The target is a dockerin domain-containing protein from Ruminococcus flavefaciens: MDDQFLLGDVNGDKQINAVDVLSVLAYYALIFTDKDGDYNQQQKKPADVNNDGAINAVDVSNILAYYAYVSTTKENVAALEEYIKTK

The starting design is a 69-residue minibinder with three helices: SNLDNAATKVINAADEVEKKKGGTPFGRKLKNGLKKSVTLAKKVDAAKTDDEFLKYADELLDVLYDILP

Predicted structure:
């Protein structure tokens, strides 16, 4: 079990919400400007929510979609990694 | 707040995109999309009904799809 992080929770507060969406988006923009990103390994793993080795707007979109799912689902809320598999 | 801190990071990144890539069409699109994303994310966070939440989340997704690599 590799539960050192919560997928989508880049700031480590155990929540997946608009804060994480904006954080990953800021990281992506910095990479676009040819800067080294400032994410350490503990931020990179939860930011790469589709586990494709890249952190970009696809990951931001998945985090936002999950936030919307959790916010509008009242029962039987799936974890993010399960939610992504069923899309 | 954590949301305000994250929003500031996005705005600062948008300024960097303008400085370094603002001469390109995608760079201007990304800069504008980043700023719009902050506004929409705050509206999503503040939404009080499912309809309001989904409206702003859909708008934010449209912005994000426009700035995909």
């Amino acid at each position: 079990m590799d539960d050192q992080f919560l997928l989508g929770d880049v700031n480590g507060d155990k929540q997946i919400n608009a804060v994480d969406v904006l954080s990953v988006l800021a990281y992506y923009a910095l990479i676009f400007t040819d800067k080294d990103g400032d994410y350490n390994q503990q931020q990179k793993k939860p930011a790469d929510v589709n586990n494709d080795g890249a952190i970009n707007a696809v990951d931001v979109s998945n985090i936002l979609a999950y936030y919307a799912y959790v916010s509008t689902t009242k029962e039987n809320v799936a974890a993010l990694e399960e939610y992504i598999k069923t899309k | 707040s954590n949301l305000d801190n994250a929003a500031t990071k996005v705005i600062n990144a948008a300024d960097e995109v303008e400085k370094k890539k603002g001469g390109t069409p995608f760079g201007r699109k990304l800069k504008n999309g980043l700023k719009k994303s902050v506004t929409l994310a705050k509206k999503v966070d503040a939404a009080k009904t499912d309809d309001e939440f989904l409206k702003y989340a859909d708008e934010l997704l449209d912005v994000l799809y426009d700035i995909l690599p």

The site is mostly helical. The binder's first helix runs along target V19, L22 and A26 toward a charged loop bearing D34 and K35. Its second helix touches target F32, L25 and Y67, and its third covers the target stretch from A57 to T72. All structures and binding effects described here are computed predictions, not measurements. Each variant makes one or more swaps in the incumbent, the best binder so far, and is compared with it.

The first variant, K20->F + D50->E + F53->L, leaves predicted binding about the same. In helix 1, F20 removes a positive charge near target K35. In helix 3, E50 forms a salt bridge with target K74, while the smaller L53 loses target Y67. Gains and losses may cancel, and the starting design stays.

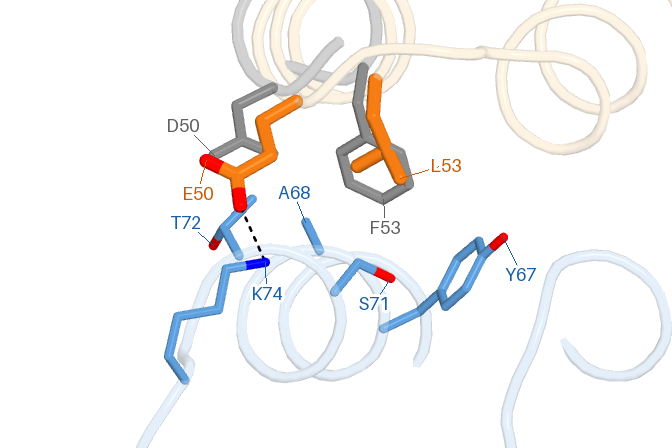
F53->L and D50->E are shown with old side chains in gray, new ones in orange, and target Y67, A68, S71, T72 and K74 in blue. Dashes in these pictures mark polar contacts in a single prediction; the description keeps to bonds found in a majority of the models.

With V10->I + K21->Y + L30->Y, predicted binding is essentially unchanged. The longer I10 reaches target L25, and Y30 in helix 2 adds target Y28 and A29. Y21 gives up the salt bridge to target D34, but binder K20 takes it over, which may cushion the loss.

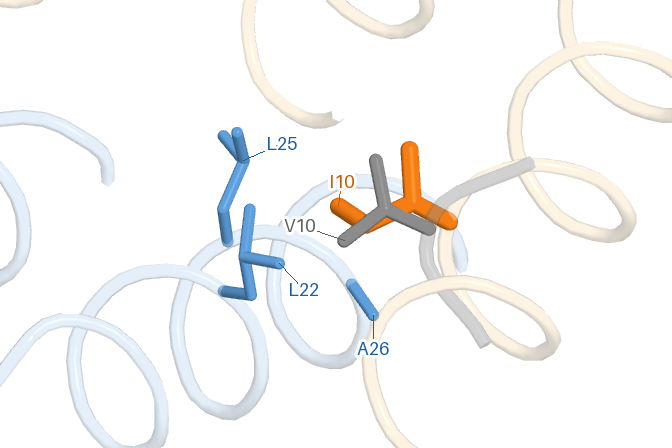
V10->I is shown beside target L22, L25 and A26.

A13->N + L68->Q makes predicted binding stronger and becomes the incumbent. In helix 1, A13 rested against target L30, whereas N13 hydrogen-bonds to the backbone of target A26. Near the binder's tail, Q68 touches target A57 and V58 just as leucine did. The new hydrogen bond is a plausible cause, though neither swap is tested alone.

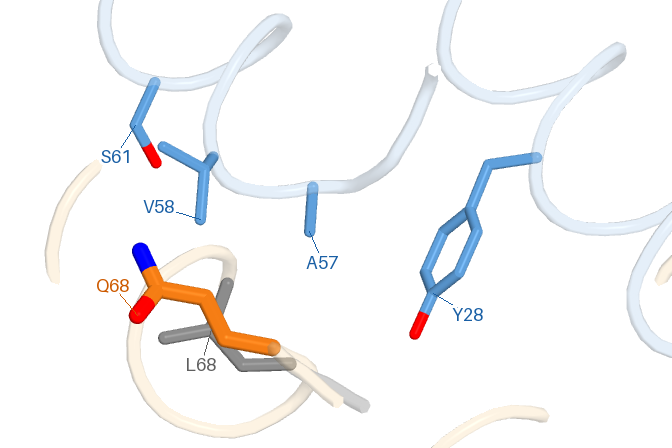
L68->Q is shown with target Y28, A57, V58 and S61.

For K21->R + L30->G + F53->L, predicted binding is weaker. R21 keeps the salt bridge to target D34, but glycine has no side chain to lay against target Y28 and F32, and L53 lets go of target Y67. Binder I67 also loses its backbone hydrogen bond to target Y28. Since F53->L appeared earlier in a neutral variant, suspicion falls more on glycine, which also tends to destabilize helices.

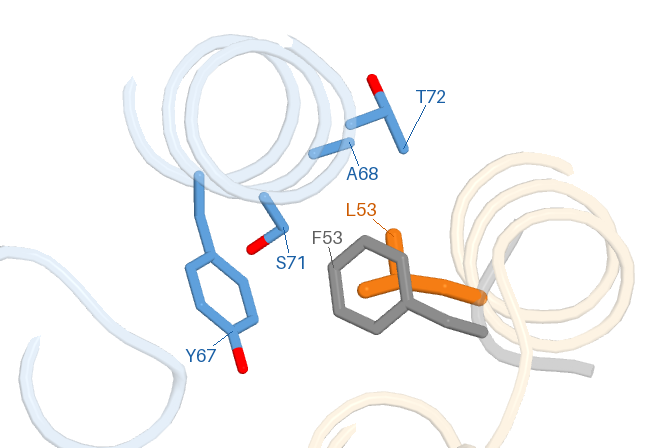
F53->L is shown near target Y67, A68, S71 and T72.

N13->L + L61->S gives weaker predicted binding. L13 trades the hydrogen bond for nonpolar contact with target A26, A29 and L30. In helix 3, leucine 61 lay against target S61 and L64, and the short serine only grazes the latter. Either loss could matter.

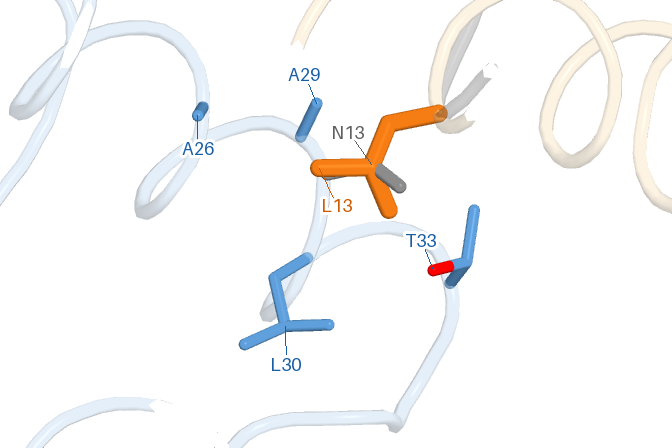
N13->L is shown among target A26, A29, L30 and T33.

Next comes A7->V + K9->W, and predicted binding is weaker. Both helix 1 positions had only marginal contact before. V7 still hardly reaches target L22, while W9 spreads over target S23, A26, Y27 and Y39. The contacts do not explain the decline, a reminder that touching more surface need not help.

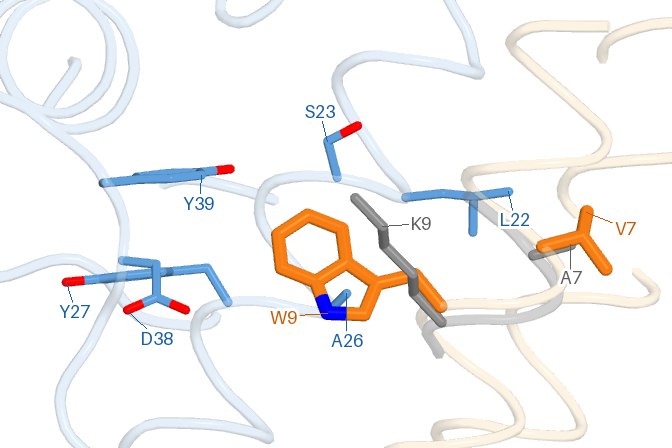
K9->W and A7->V are shown with target L22, S23, A26, Y27 and Y39.

K9->S + A41->N makes predicted binding much weaker. The binder cannot be placed reliably, so its new contacts are unknown. K9 was peripheral, but A41 in helix 2 sat against target L22, where a larger, polar asparagine may be hard to bury.

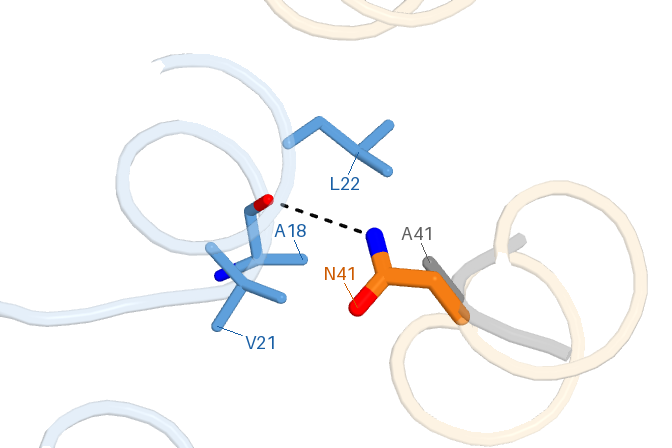
A41->N is shown beside target A18, V21 and L22.

With L3->M + L30->Y + L64->F, predicted binding comes out weaker. M3 keeps the same partners, Y30 adds target A29, and F64 in helix 3 adds target V21. However, binder I67 loses its hydrogen bond to target Y28, and binder Q68 leaves target A57 and V58. The bulky rings may be displacing the binder's tail.

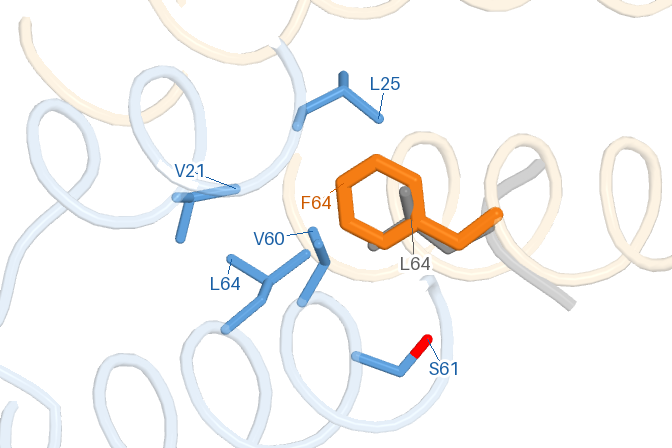
Binder L64->F is shown among target V21, L25, V60, S61 and L64.

L30->F + L34->W yields much weaker predicted binding, with no trustworthy arrangement of the complex. The two helix 2 leucines covered target L25, Y28, A29 and F32. Large aromatic rings one turn apart may overfill that space, although there are no new contacts to confirm it.

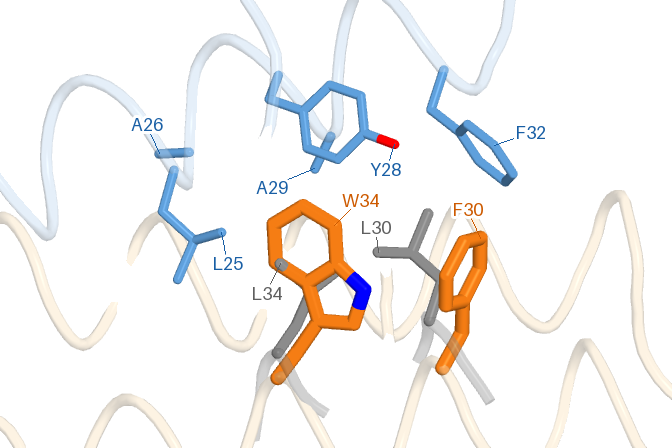
L34->W and L30->F are shown with target L25, Y28, A29 and F32.

The single swap L30->M makes predicted binding stronger and is carried forward. Methionine touches target Y28 and F32, as leucine did, so the partners alone do not explain the gain. Its flexible, unbranched chain may fit better against the rings, and sulfur often interacts favorably with aromatics.

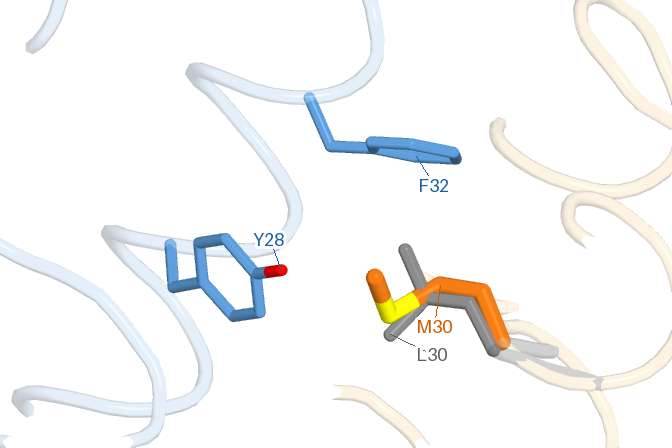
L30->M is shown beside target Y28 and F32.

For V44->I + D45->A + F53->I, predicted binding is stronger, and all three swaps join the incumbent. I44 offers target Y67 a larger nonpolar side chain from helix 2. A45, like the aspartate before it, only skims target A18 and Y67, but carries no charge. I53 exchanges target Y67 for T72 while keeping A68 and S71. A better nonpolar fit around target Y67 is plausible, with the credit belonging to the group.

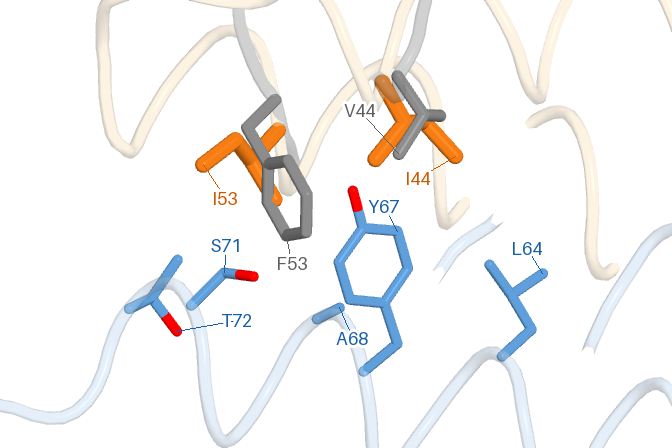
F53->I and V44->I are shown with target L64, Y67, A68, S71 and T72.

M30->Q + L64->E leaves predicted binding much weaker. Q30 loses target Y28, and E64 puts a carboxylate against target L25 and V60. Elsewhere, binder K21 loses its salt bridge and binder F26 leaves target F32. Burying polar or charged groups on this greasy surface probably costs water interactions that the target cannot replace.

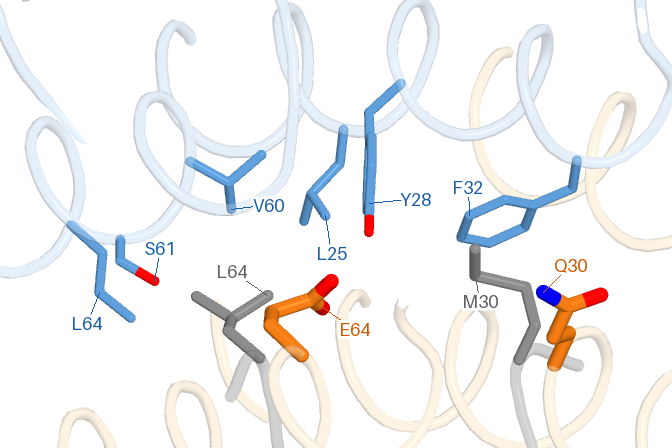
Binder L64->E and M30->Q are shown near target L25, Y28, F32 and V60.

After E16->Q + A41->V + L61->A, predicted binding holds roughly steady, and the incumbent stays. Q16 drops the salt bridge to target K35, A61 largely withdraws from target S61 and L64, and V41 adds target A18 to its contact with L22. Either valine compensates or the losses are cheap. Tolerance of a short residue at 61 hints that losing N13 mattered in the earlier N13->L + L61->S variant.

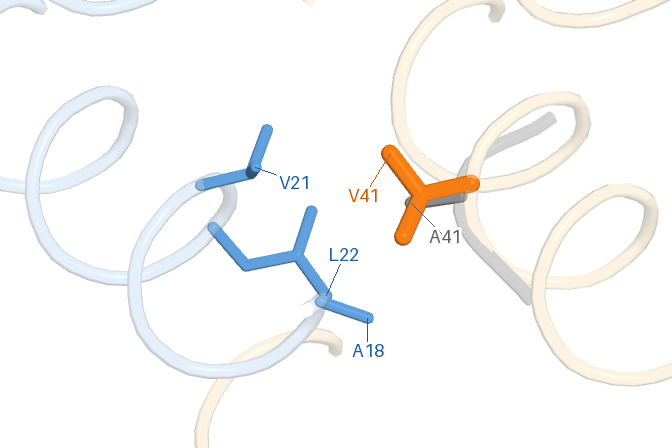
A41->V is shown with target A18, V21 and L22.

L3->E + E16->D + L64->M makes no clear difference to predicted binding and is not kept. E3 loosens its contact with target A18 and V19, while D16 preserves the salt bridge to target K35. M64 stays on target V60 and trades target S61 for L25, suggesting that a flexible nonpolar chain is acceptable there.

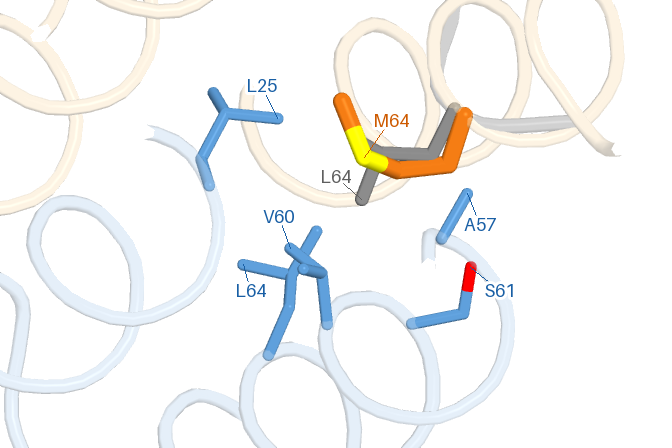
Binder L64->M is shown among target L25, A57, V60, S61 and L64.

With K21->N + L54->F, predicted binding is weaker. N21 hydrogen-bonds to the backbone of target F32 but forfeits the salt bridge to target D34. F54 in helix 3 simply keeps leucine's contact with target T72. Binder E16 also loses its salt bridge and binder M30 slips off target Y28, so the cost may be spread across the interface.

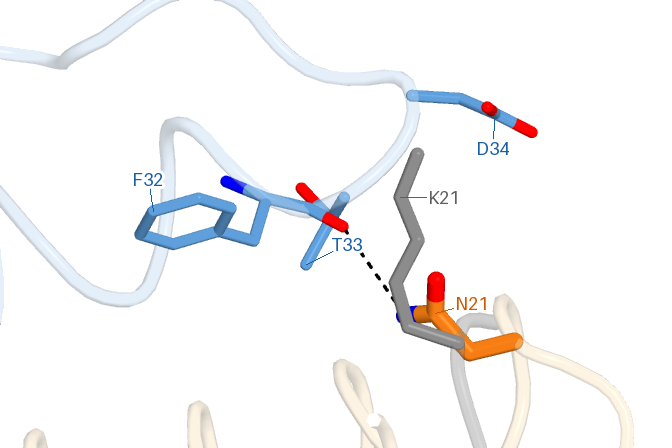
K21->N is shown beside target F32, T33 and D34.

N2->M + K20->Y produces stronger predicted binding and takes over as incumbent. M2 gives target V19 a more hydrophobic neighbor than asparagine. Y20 scarcely contacts target K35 but removes the like charge beside it, and binder K21 picks up target T33. Both swaps could contribute, though removing that charge with K20->F brought no net gain in the first variant.

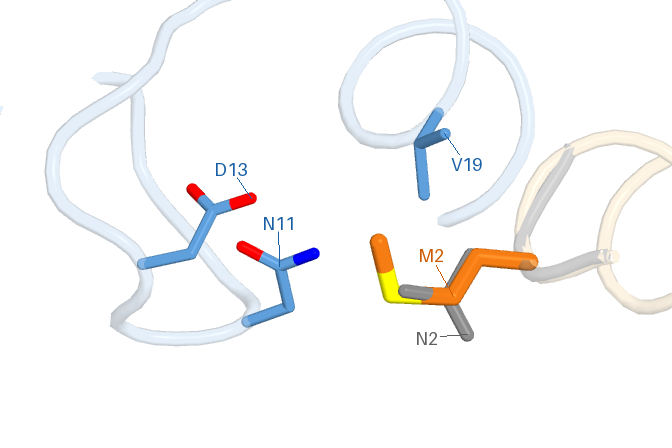
N2->M is shown near target N11, D13 and V19.

For K21->Y + I67->L, predicted binding is much weaker. Y21 stays on target F32, and L67 keeps the backbone hydrogen bond to target Y28. But the salt bridges to target D34 and K35 disappear, as does binder M30's contact with target Y28. K21->Y was tolerated earlier, when binder K20 could take over the bridge to D34. With tyrosine now at 20, the missing backup may explain the difference, though I67->L could also be responsible.

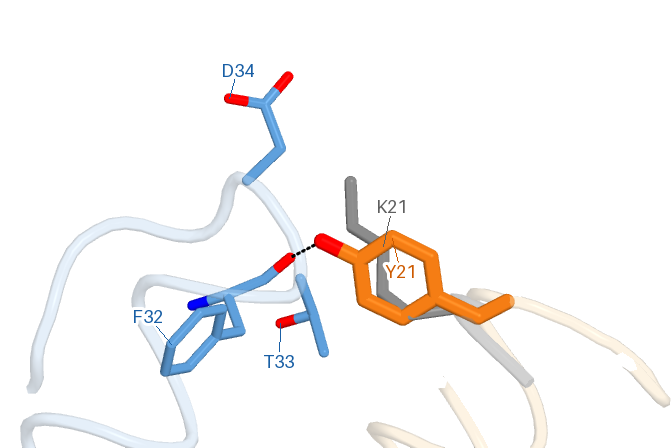
K21->Y is shown with target F32, T33 and D34.

I11->K + G33->A + T39->V makes predicted binding stronger, and the swaps are kept. None of these positions has lasting contact with the target, before or after. Elsewhere, binder L64 gains target L25 and binder I67 settles against target Y28 and A57, while binder V10 and Q68 lose some contact. The effect is presumably indirect, perhaps through the binder's own fold, since alanine favors a helix more than glycine does.

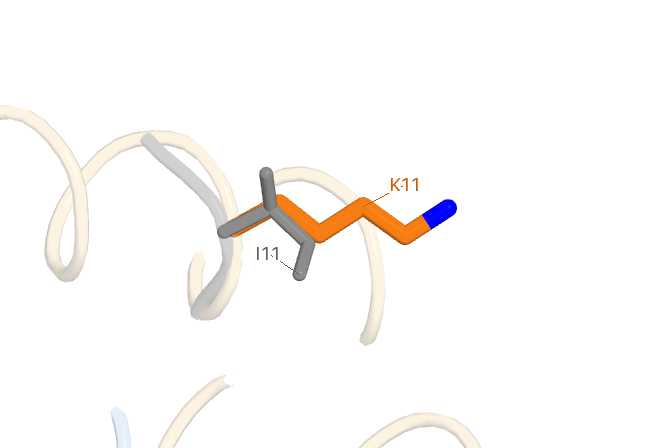
I11->K is shown with no target residue close enough to draw.

With M30->L + I44->A, predicted binding is much weaker. L30 still touches target Y28 and F32, but A44 can hardly reach target Y67, and binder I67 loses its hydrogen bond and packing with target Y28. Leucine already trailed methionine at 30, and shortening residue 44 probably adds to the cost.

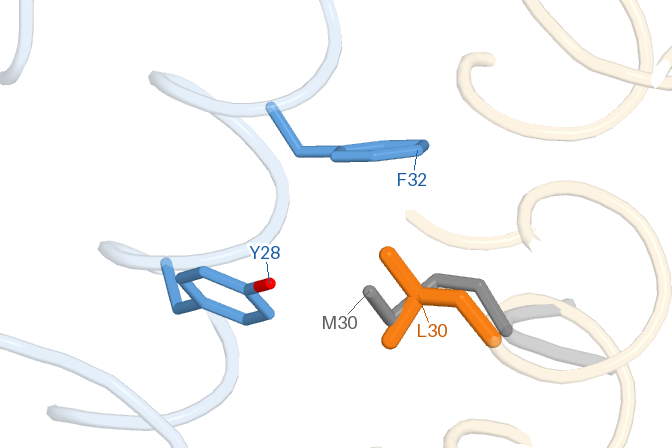
M30->L is shown beside target Y28 and F32.

The best design overall carries N2->M + I11->K + A13->N + K20->Y + L30->M + G33->A + T39->V + V44->I + D45->A + F53->I + L68->Q. Its predicted binding is much stronger than the starting design's, and its interface is modelled with confidence.

Its sequence is: SMLDNAATKVKNNADEVEKYKGGTPFGRKMKNALKKSVVLAKKIAAAKTDDEILKYADELLDVLYDIQP

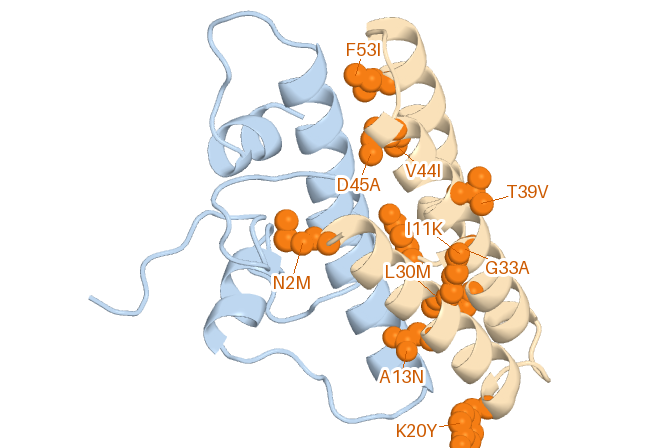
The final complex is shown with the target in pale blue, the binder in pale orange, and side chains that differ from the start as orange spheres.

Against this target, the predictions favor a core of medium-sized nonpolar side chains. The clearest case is methionine at binder position 30, against target Y28 and F32, the only swap tested alone. The grouped swaps suggest leucine at 34 over target L25 and A29, leucine or methionine at 64 by target V60, and alanine or valine at 41 against target L22. They also support isoleucines at 44 and 53, along the target helix from Y67 to T72.

Around that core, the predictions favor binder N13 for its hydrogen bond to the target A26 backbone, a lysine within reach of target D34, and a tail that keeps binder I67's backbone bonded to target Y28. Methionine at 2, an uncharged residue at 20 and changes outside the interface may help, while binder positions 3, 16 and 61 appear more forgiving. They disfavor variants that put polar or charged side chains at 30, 41 or 64, cut back the side chain at 30 or 44, or crowd several new aromatic rings into the middle of the interface.